A binder that covers the face of a β-sheet must shield hydrophobic side chains while leaving nearby charges with partners or access to water. The target here, an ABM domain-containing protein from Oscillospiraceae, posed this problem to a 65-residue minibinder. All structures and outcomes were computational predictions, and none was measured.

Target sequence: MKQFVEVHYFVKDGKRDEFYSAILESGIAEASRAEEGNEKYDYYFSPNNENEVLLIELWASDEAVQEHGQSPHFKELGELKQQYVADVVIKRYEVT

Starting binder sequence: QKLTLKPITSAEEFEEQYDEAREFVEKYGIGGENARIFYNFVIDVLKLAEKNGVIKLVKHNALAQ

Predicted starting complex, target first:
Amino acid sequence: MKQFVEVHYFVKDGKRDEFYSAILESGIAEASRAEEGNEKYDYYFSPNNENEVLLIELWASDEAVQEHGQSPHFKELGELKQQYVADVVIKRYEVT
Amino acid sequence: QKLTLKPITSAEEFEEQYDEAREFVEKYGIGGENARIFYNFVIDVLKLAEKNGVIKLVKHNALAQ
Repeated sequence: MKQFVEVHYFVKDGKRDEFYSAILESGIAEASRAEEGNEKYDYYFSPNNENEVLLIELWASDEAVQEHGQSPHFKELGELKQQYVADVVIKRYEVT
Repeated sequence: QKLTLKPITSAEEFEEQYDEAREFVEKYGIGGENARIFYNFVIDVLKLAEKNGVIKLVKHNALAQ
């Protein structure tokens, strides 16, 4: 079953652009999009909260999500989260 | 420019409506009112798809970002 993921990053005050630039410059987005089974990996800036970034993901299977979570770029994302992100809310859905 | 929510009764319809929102942003850019139109529409697509059982919340949130 495909997996649809809605990630809300609440970035530290005034750091949203810097966080997004770091994600792009580190190659995390490009690497994630290149993974087997990735179908979407799209970032959007919230118009309602200047510190919020929405990431929308679509994966072909649960196995693809598991492989993503074990990747080197996922671990690198963890370091950027420590530096830039105050809180994360994740909603994951099975697509029927 | 606007996005209009349509019925969502299948995974195909869900993905099509998300893709329409992404195309809107790619065509018109993310500025001011267009960002608000996009963001609200995506939230409504997700809510409608979940209401209709097309997508189902999974309790395991680890490993996706």

The binder met the target with two helices, a strand and a tail. Each candidate was made from, and compared with, the best design so far, called the parent.

## Candidate 1

Leu63Arg replaced a tail leucine that lay against target Gly69. The candidate scored level with the parent, which was retained. The arginine only grazed target Phe74 and Ile90. New backbone hydrogen bonds from the binder strand may have offset the loss of binder Gln65's bond to target Tyr9.

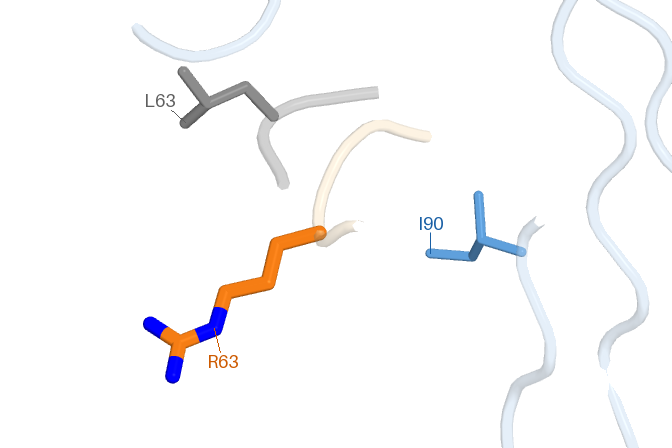
Leu63Arg near target Ile90, with the old binder laid onto the new pose (old side chain gray, new orange, target residues blue). Here and below, any dashes link polar atoms that lie close in one sampled model; the text goes by what most predictions agree on, which may be fewer bonds.

## Candidate 2

Glu15Asp, Ile55Trp, Asn61Trp and Ala62Gln came together. Binder Glu15 had formed a salt bridge with target Lys2, and binder Ile55 had packed against target Tyr93 and Val95; the other two made only glancing contacts. The set scored below the parent. In a shifted pose, the aspartate paired with target Lys40, and binder Trp55 also reached target Phe4, Leu58 and Glu94. The added bulk may have displaced the binder.

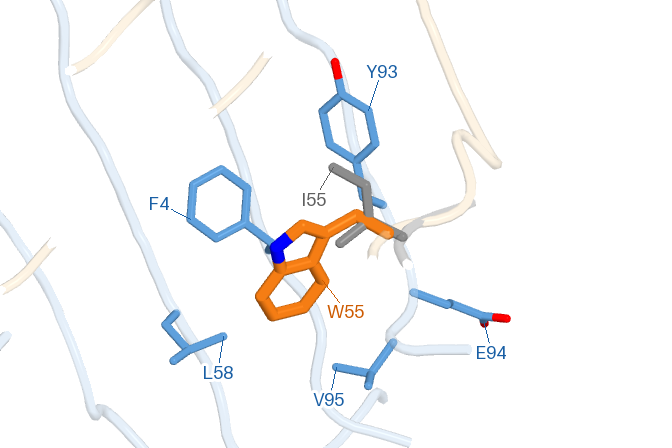
Ile55Trp among target Phe4, Leu58, Tyr93, Glu94 and Val95.

## Candidate 3

Ile55His, Lys56Leu, Leu57Arg and Asn61Tyr rewrote the strand that ran alongside target Ile90 to Thr96. The result scored far below the parent, and no reliable pose emerged. Replacing two hydrophobic neighbors of target Tyr93 with polar residues was a plausible cause.

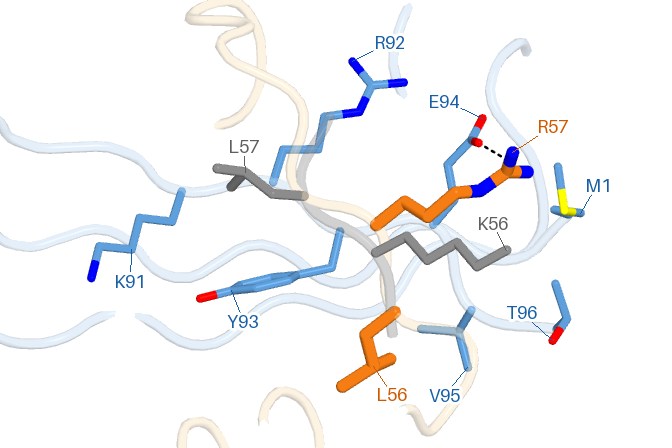
Lys56Leu and Leu57Arg beside target Lys91 to Thr96.

## Candidate 4

Tyr39Leu altered a contact with target Ser46, Pro47 and Leu54; Glu50Asp and Leu57Tyr changed neighbors of target Tyr93; and Gln65Lys replaced a hydrogen-bond partner of target Tyr9 and Lys81. Together they scored far below the parent. The binder could not be placed with confidence, leaving the cause unresolved.

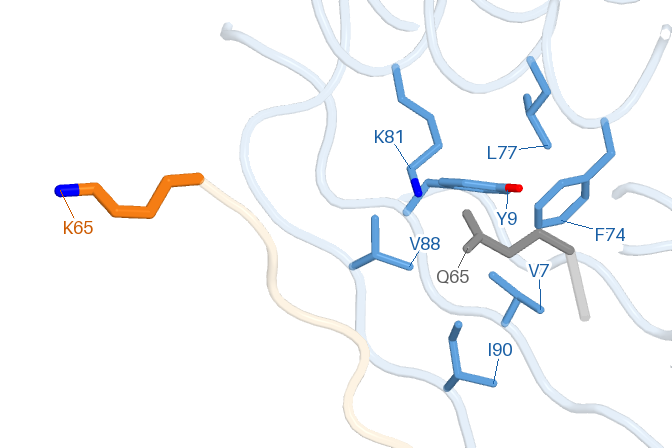
Gln65Lys laid onto the earlier pose, near target Val7, Tyr9, Lys81 and Ile90.

## Candidate 5

Glu15Pro, Ile43Gln, Lys56Leu and Asn61Ser replaced, respectively, the salt-bridge partner of target Lys2, a light contact with target Glu6, a neighbor of target Thr96 and a light contact with target Ile90. This candidate scored far below the parent and had no dependable pose. Proline, which lacks a backbone amide hydrogen, may have disturbed the first helix.

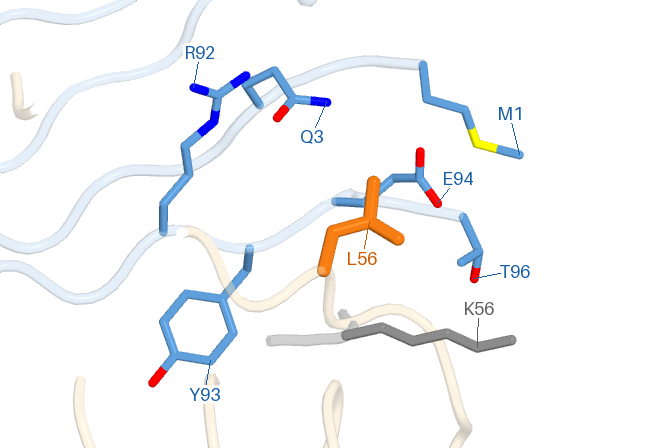
Lys56Leu laid onto the earlier pose, near target Glu94 and Thr96.

## Candidate 6

Phe38Asp replaced a second-helix ring resting on target Tyr44, and Val54Glu changed a loop residue whose backbone bonded to target Thr96. The pair scored far below the parent. Both contacts persisted, but binder Glu15 lost its salt bridge. The cost of stripping water from an aspartate beside the tyrosine offered one explanation.

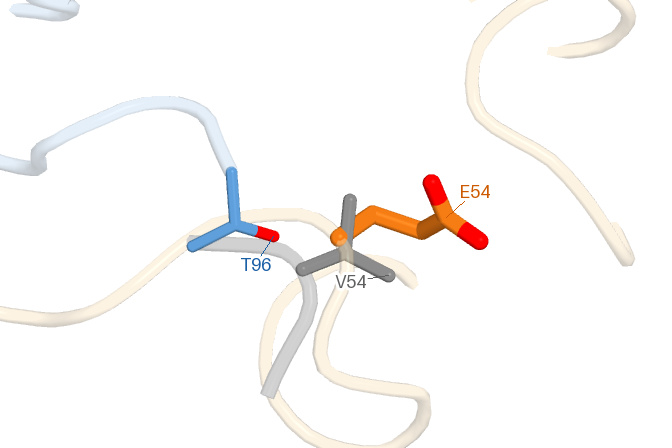
Val54Glu beside target Thr96.

## Candidate 7

Leu57Glu put a charge on the strand where leucine had touched target Lys91 and Tyr93. It scored about even with the parent and was not kept. The glutamate still lay against the tyrosine, perhaps using its methylene groups.

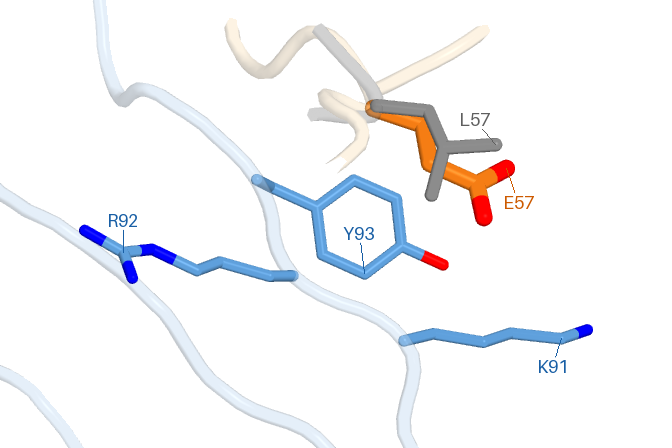
Leu57Glu with target Lys91, Arg92 and Tyr93.

## Candidate 8

Arg22Asn replaced the first helix's salt-bridge partner for target Asp42. With it came Gly53Trp, Leu57Trp and Asn61His, near target Thr96, Tyr93 and Ile90, respectively. The combination scored far below the parent. The asparagine made a hydrogen bond in place of the salt bridge, and binder Tyr18 lost contact with target Tyr44. Those changes, or the loss of a flexible loop glycine, could have contributed.

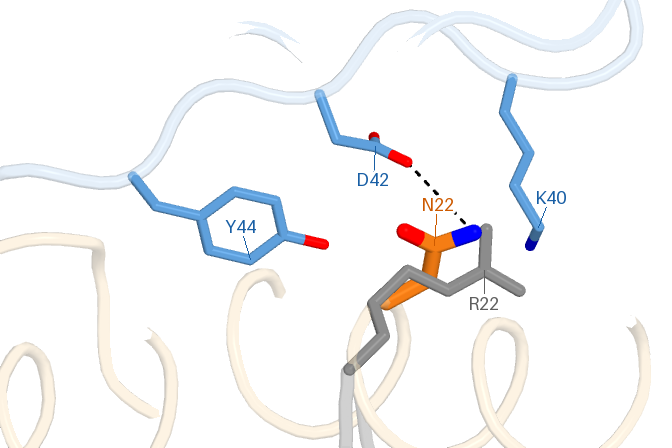
Arg22Asn with target Lys40, Asp42 and Tyr44.

## Candidate 9

Leu46Ile changed a second-helix residue lying on target Phe4 and Glu6, while His60Glu changed a strand residue with no steady partner. This candidate scored above the parent and replaced it. The isoleucine added target Tyr93, the glutamate met target Lys91, and binder Ile30 reached target Tyr20. Better packing or complementary charge may have helped, but neither substitution was tested alone.

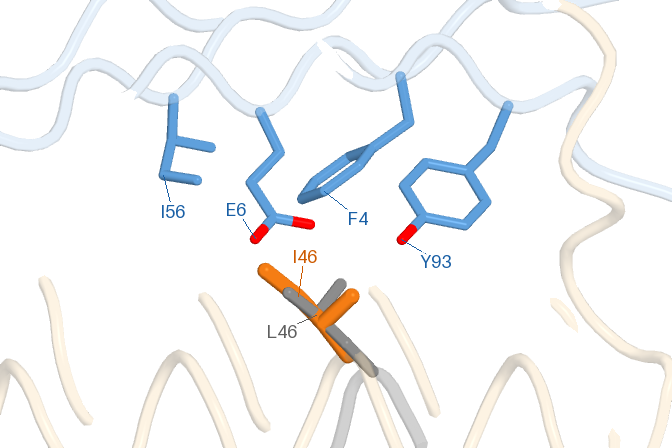
Leu46Ile among target Phe4, Glu6, Ile56 and Tyr93.

## Candidate 10

Asp19Tyr replaced the salt-bridge partner of target Lys40, and Ile30Glu changed a loop residue nestled among target Tyr20, Tyr43, Tyr44 and Phe45. Val54Tyr and Lys59Gln altered positions that bonded through their backbones. The set scored far below the parent. The backbone bonds survived, but the salt bridge vanished and the glutamate made only a hydrogen bond to target Tyr20. A charge probably suited that aromatic cluster poorly.

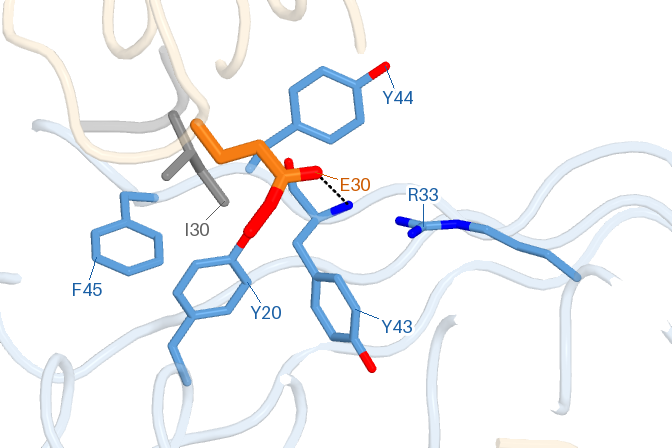
Ile30Glu near target Tyr20, Tyr43, Tyr44 and Phe45.

## Candidate 11

Lys56Val changed a strand residue whose backbone paired with target Glu94. Scoring above the parent, it was carried forward. The pairing remained, and binder Arg22 gained a hydrogen bond to the backbone of target Tyr43. Valine's preference for strands may have helped in this background, although local contacts did not explain the gain.

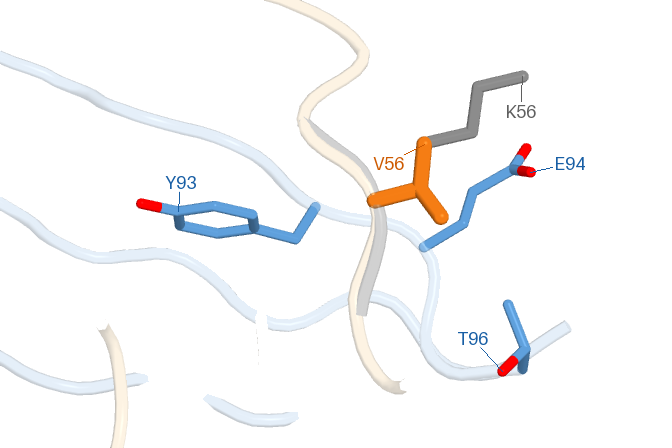
Lys56Val beside target Tyr93, Glu94 and Thr96.

## Candidate 12

Phe38Ala removed a ring that no longer touched the target consistently. It scored on a par with the parent, which stayed. Binder Ala38 and Ala21 settled against target Tyr44, while binder Tyr18 lost its hydrogen bonds to target Asp42 and Tyr44, apparently an even exchange.

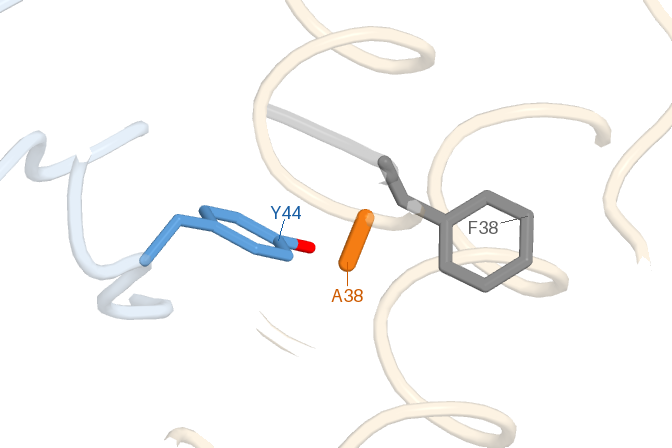
Phe38Ala beside target Tyr44.

## Candidate 13

Ile55Val trimmed one carbon from the strand residue lying on target Tyr93 and Val95. The candidate scored below the parent. Valine kept both neighbors but presumably filled the space between them less completely.

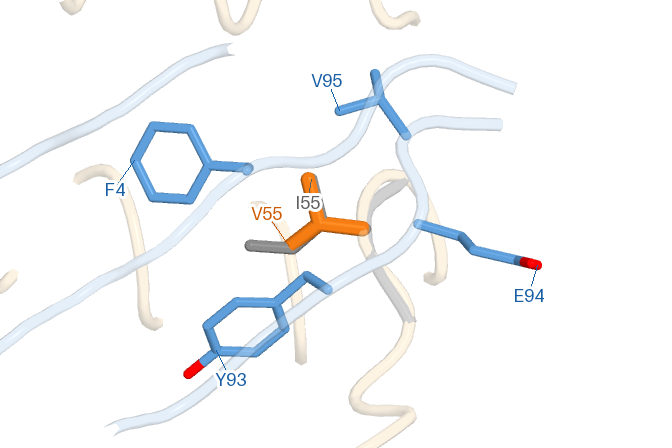
Ile55Val with target Phe4, Tyr93, Glu94 and Val95.

## Candidate 14

Tyr18Met replaced the first-helix residue hydrogen-bonded to target Asp42 and Tyr44. In the second helix, Arg36Glu changed a neighbor of target Pro47, while Phe38Ala and Asp44Glu changed residues without stable contacts. The combination scored above the parent and succeeded it. Methionine packed against target Phe4 and Lys40, alanine met target Tyr44, and binder Glu36 kept the proline contact, though binder Arg22 lost its salt bridge. Smaller side chains may have seated the helices better, but Phe38Ala alone had not sufficed.

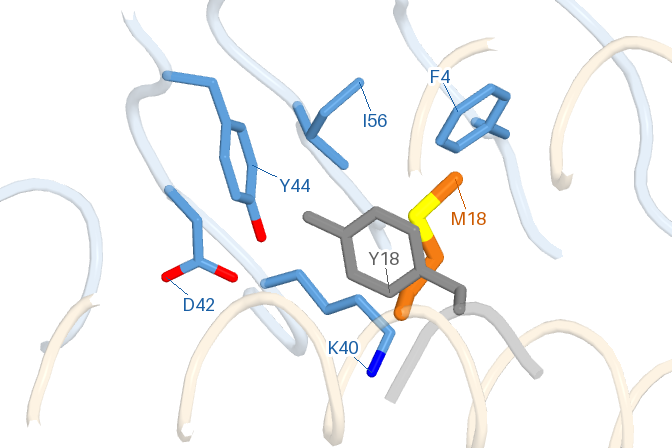
Tyr18Met among target Phe4, Lys40, Asp42, Tyr44 and Ile56.

## Candidate 15

Val54Glu, now alone, changed the loop position bonded to target Thr96. It scored level with the parent and was not retained. The bonds persisted, as expected of backbone contacts. This tolerance pointed to Phe38Asp as the likelier liability in candidate 6, although the parents differed.

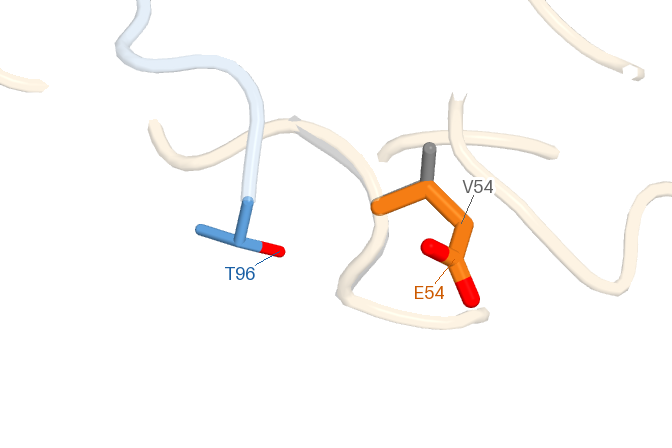
Val54Glu next to target Thr96.

## Candidate 16

Val56Lys restored lysine opposite target Glu94, and Leu63Lys changed a tail residue that brushed target Asp87 and Val88. The pair scored about the same as the parent, which remained. Those contacts held, and binder Lys56 also touched target Thr96. Valine's earlier advantage may have depended on its background, or the tail substitution may have compensated.

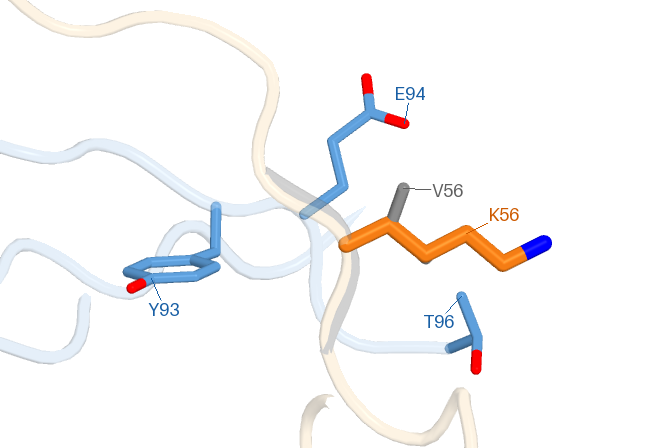
Val56Lys beside target Tyr93, Glu94 and Thr96.

## Candidate 17

Ile46Tyr enlarged the residue over target Phe4 and Glu6, Leu57Ile and Glu60Asp changed neighbors of target Lys91, and Leu63Ile altered the lightly engaged tail. The candidate scored even with the parent and did not displace it. The tyrosine hydrogen-bonded to target Glu6 and reached target Ile56, but the aspartate lost the lysine, and binder Lys59 and Asn61 lost their backbone bonds. Gains and losses seemingly cancelled.

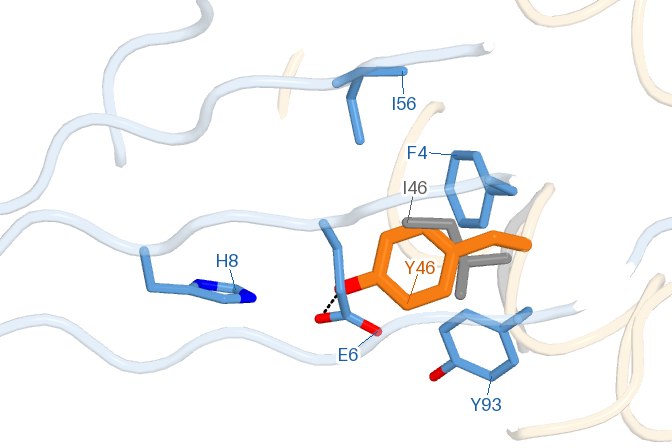
Ile46Tyr among target Phe4, Glu6, His8, Ile56 and Tyr93.

## What the predictions favored

Candidate 14 was the best overall and scored far above the starting design. It carried Tyr18Met, Arg36Glu, Phe38Ala, Asp44Glu, Leu46Ile, Lys56Val and His60Glu.

Final binder sequence: QKLTLKPITSAEEFEEQMDEAREFVEKYGIGGENAEIAYNFVIEVIKLAEKNGVIVLVKENALAQ

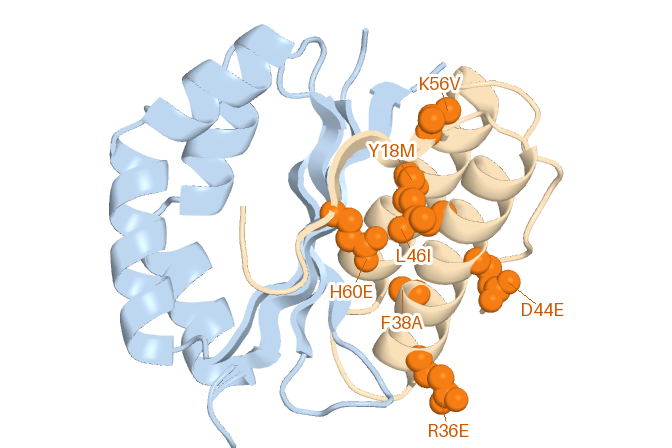
The final complex, with the target pale blue, the binder pale orange and side chains that differ from the start as orange spheres.

The predictions favored a binder whose backbone paired with target Ile90 to Thr96. Along this stretch, binder position 55 preferred isoleucine to the smaller valine, whereas positions 54 and 57 accepted glutamate. Valine at binder position 56 helped in at least one background, and the best design placed Glu60 beside target Lys91.

On the sheet face, the favored binder used mostly small or medium nonpolar side chains: Met18 and Ile46 against target Phe4, Ala38 and Val42 against target Tyr44, and Ile30 in the aromatic cluster. Binder Tyr39 covered target Pro47 and Leu54, while binder Glu15 and Asp19 paired with target Lys2 and Lys40.

The predictions argued against carboxylates at binder positions 30 and 38, proline in the first helix, loss of the salt bridges to the target's lysines, and several bulky or polar strand substitutions at once. These warnings came from combined substitutions, so each remained an inference.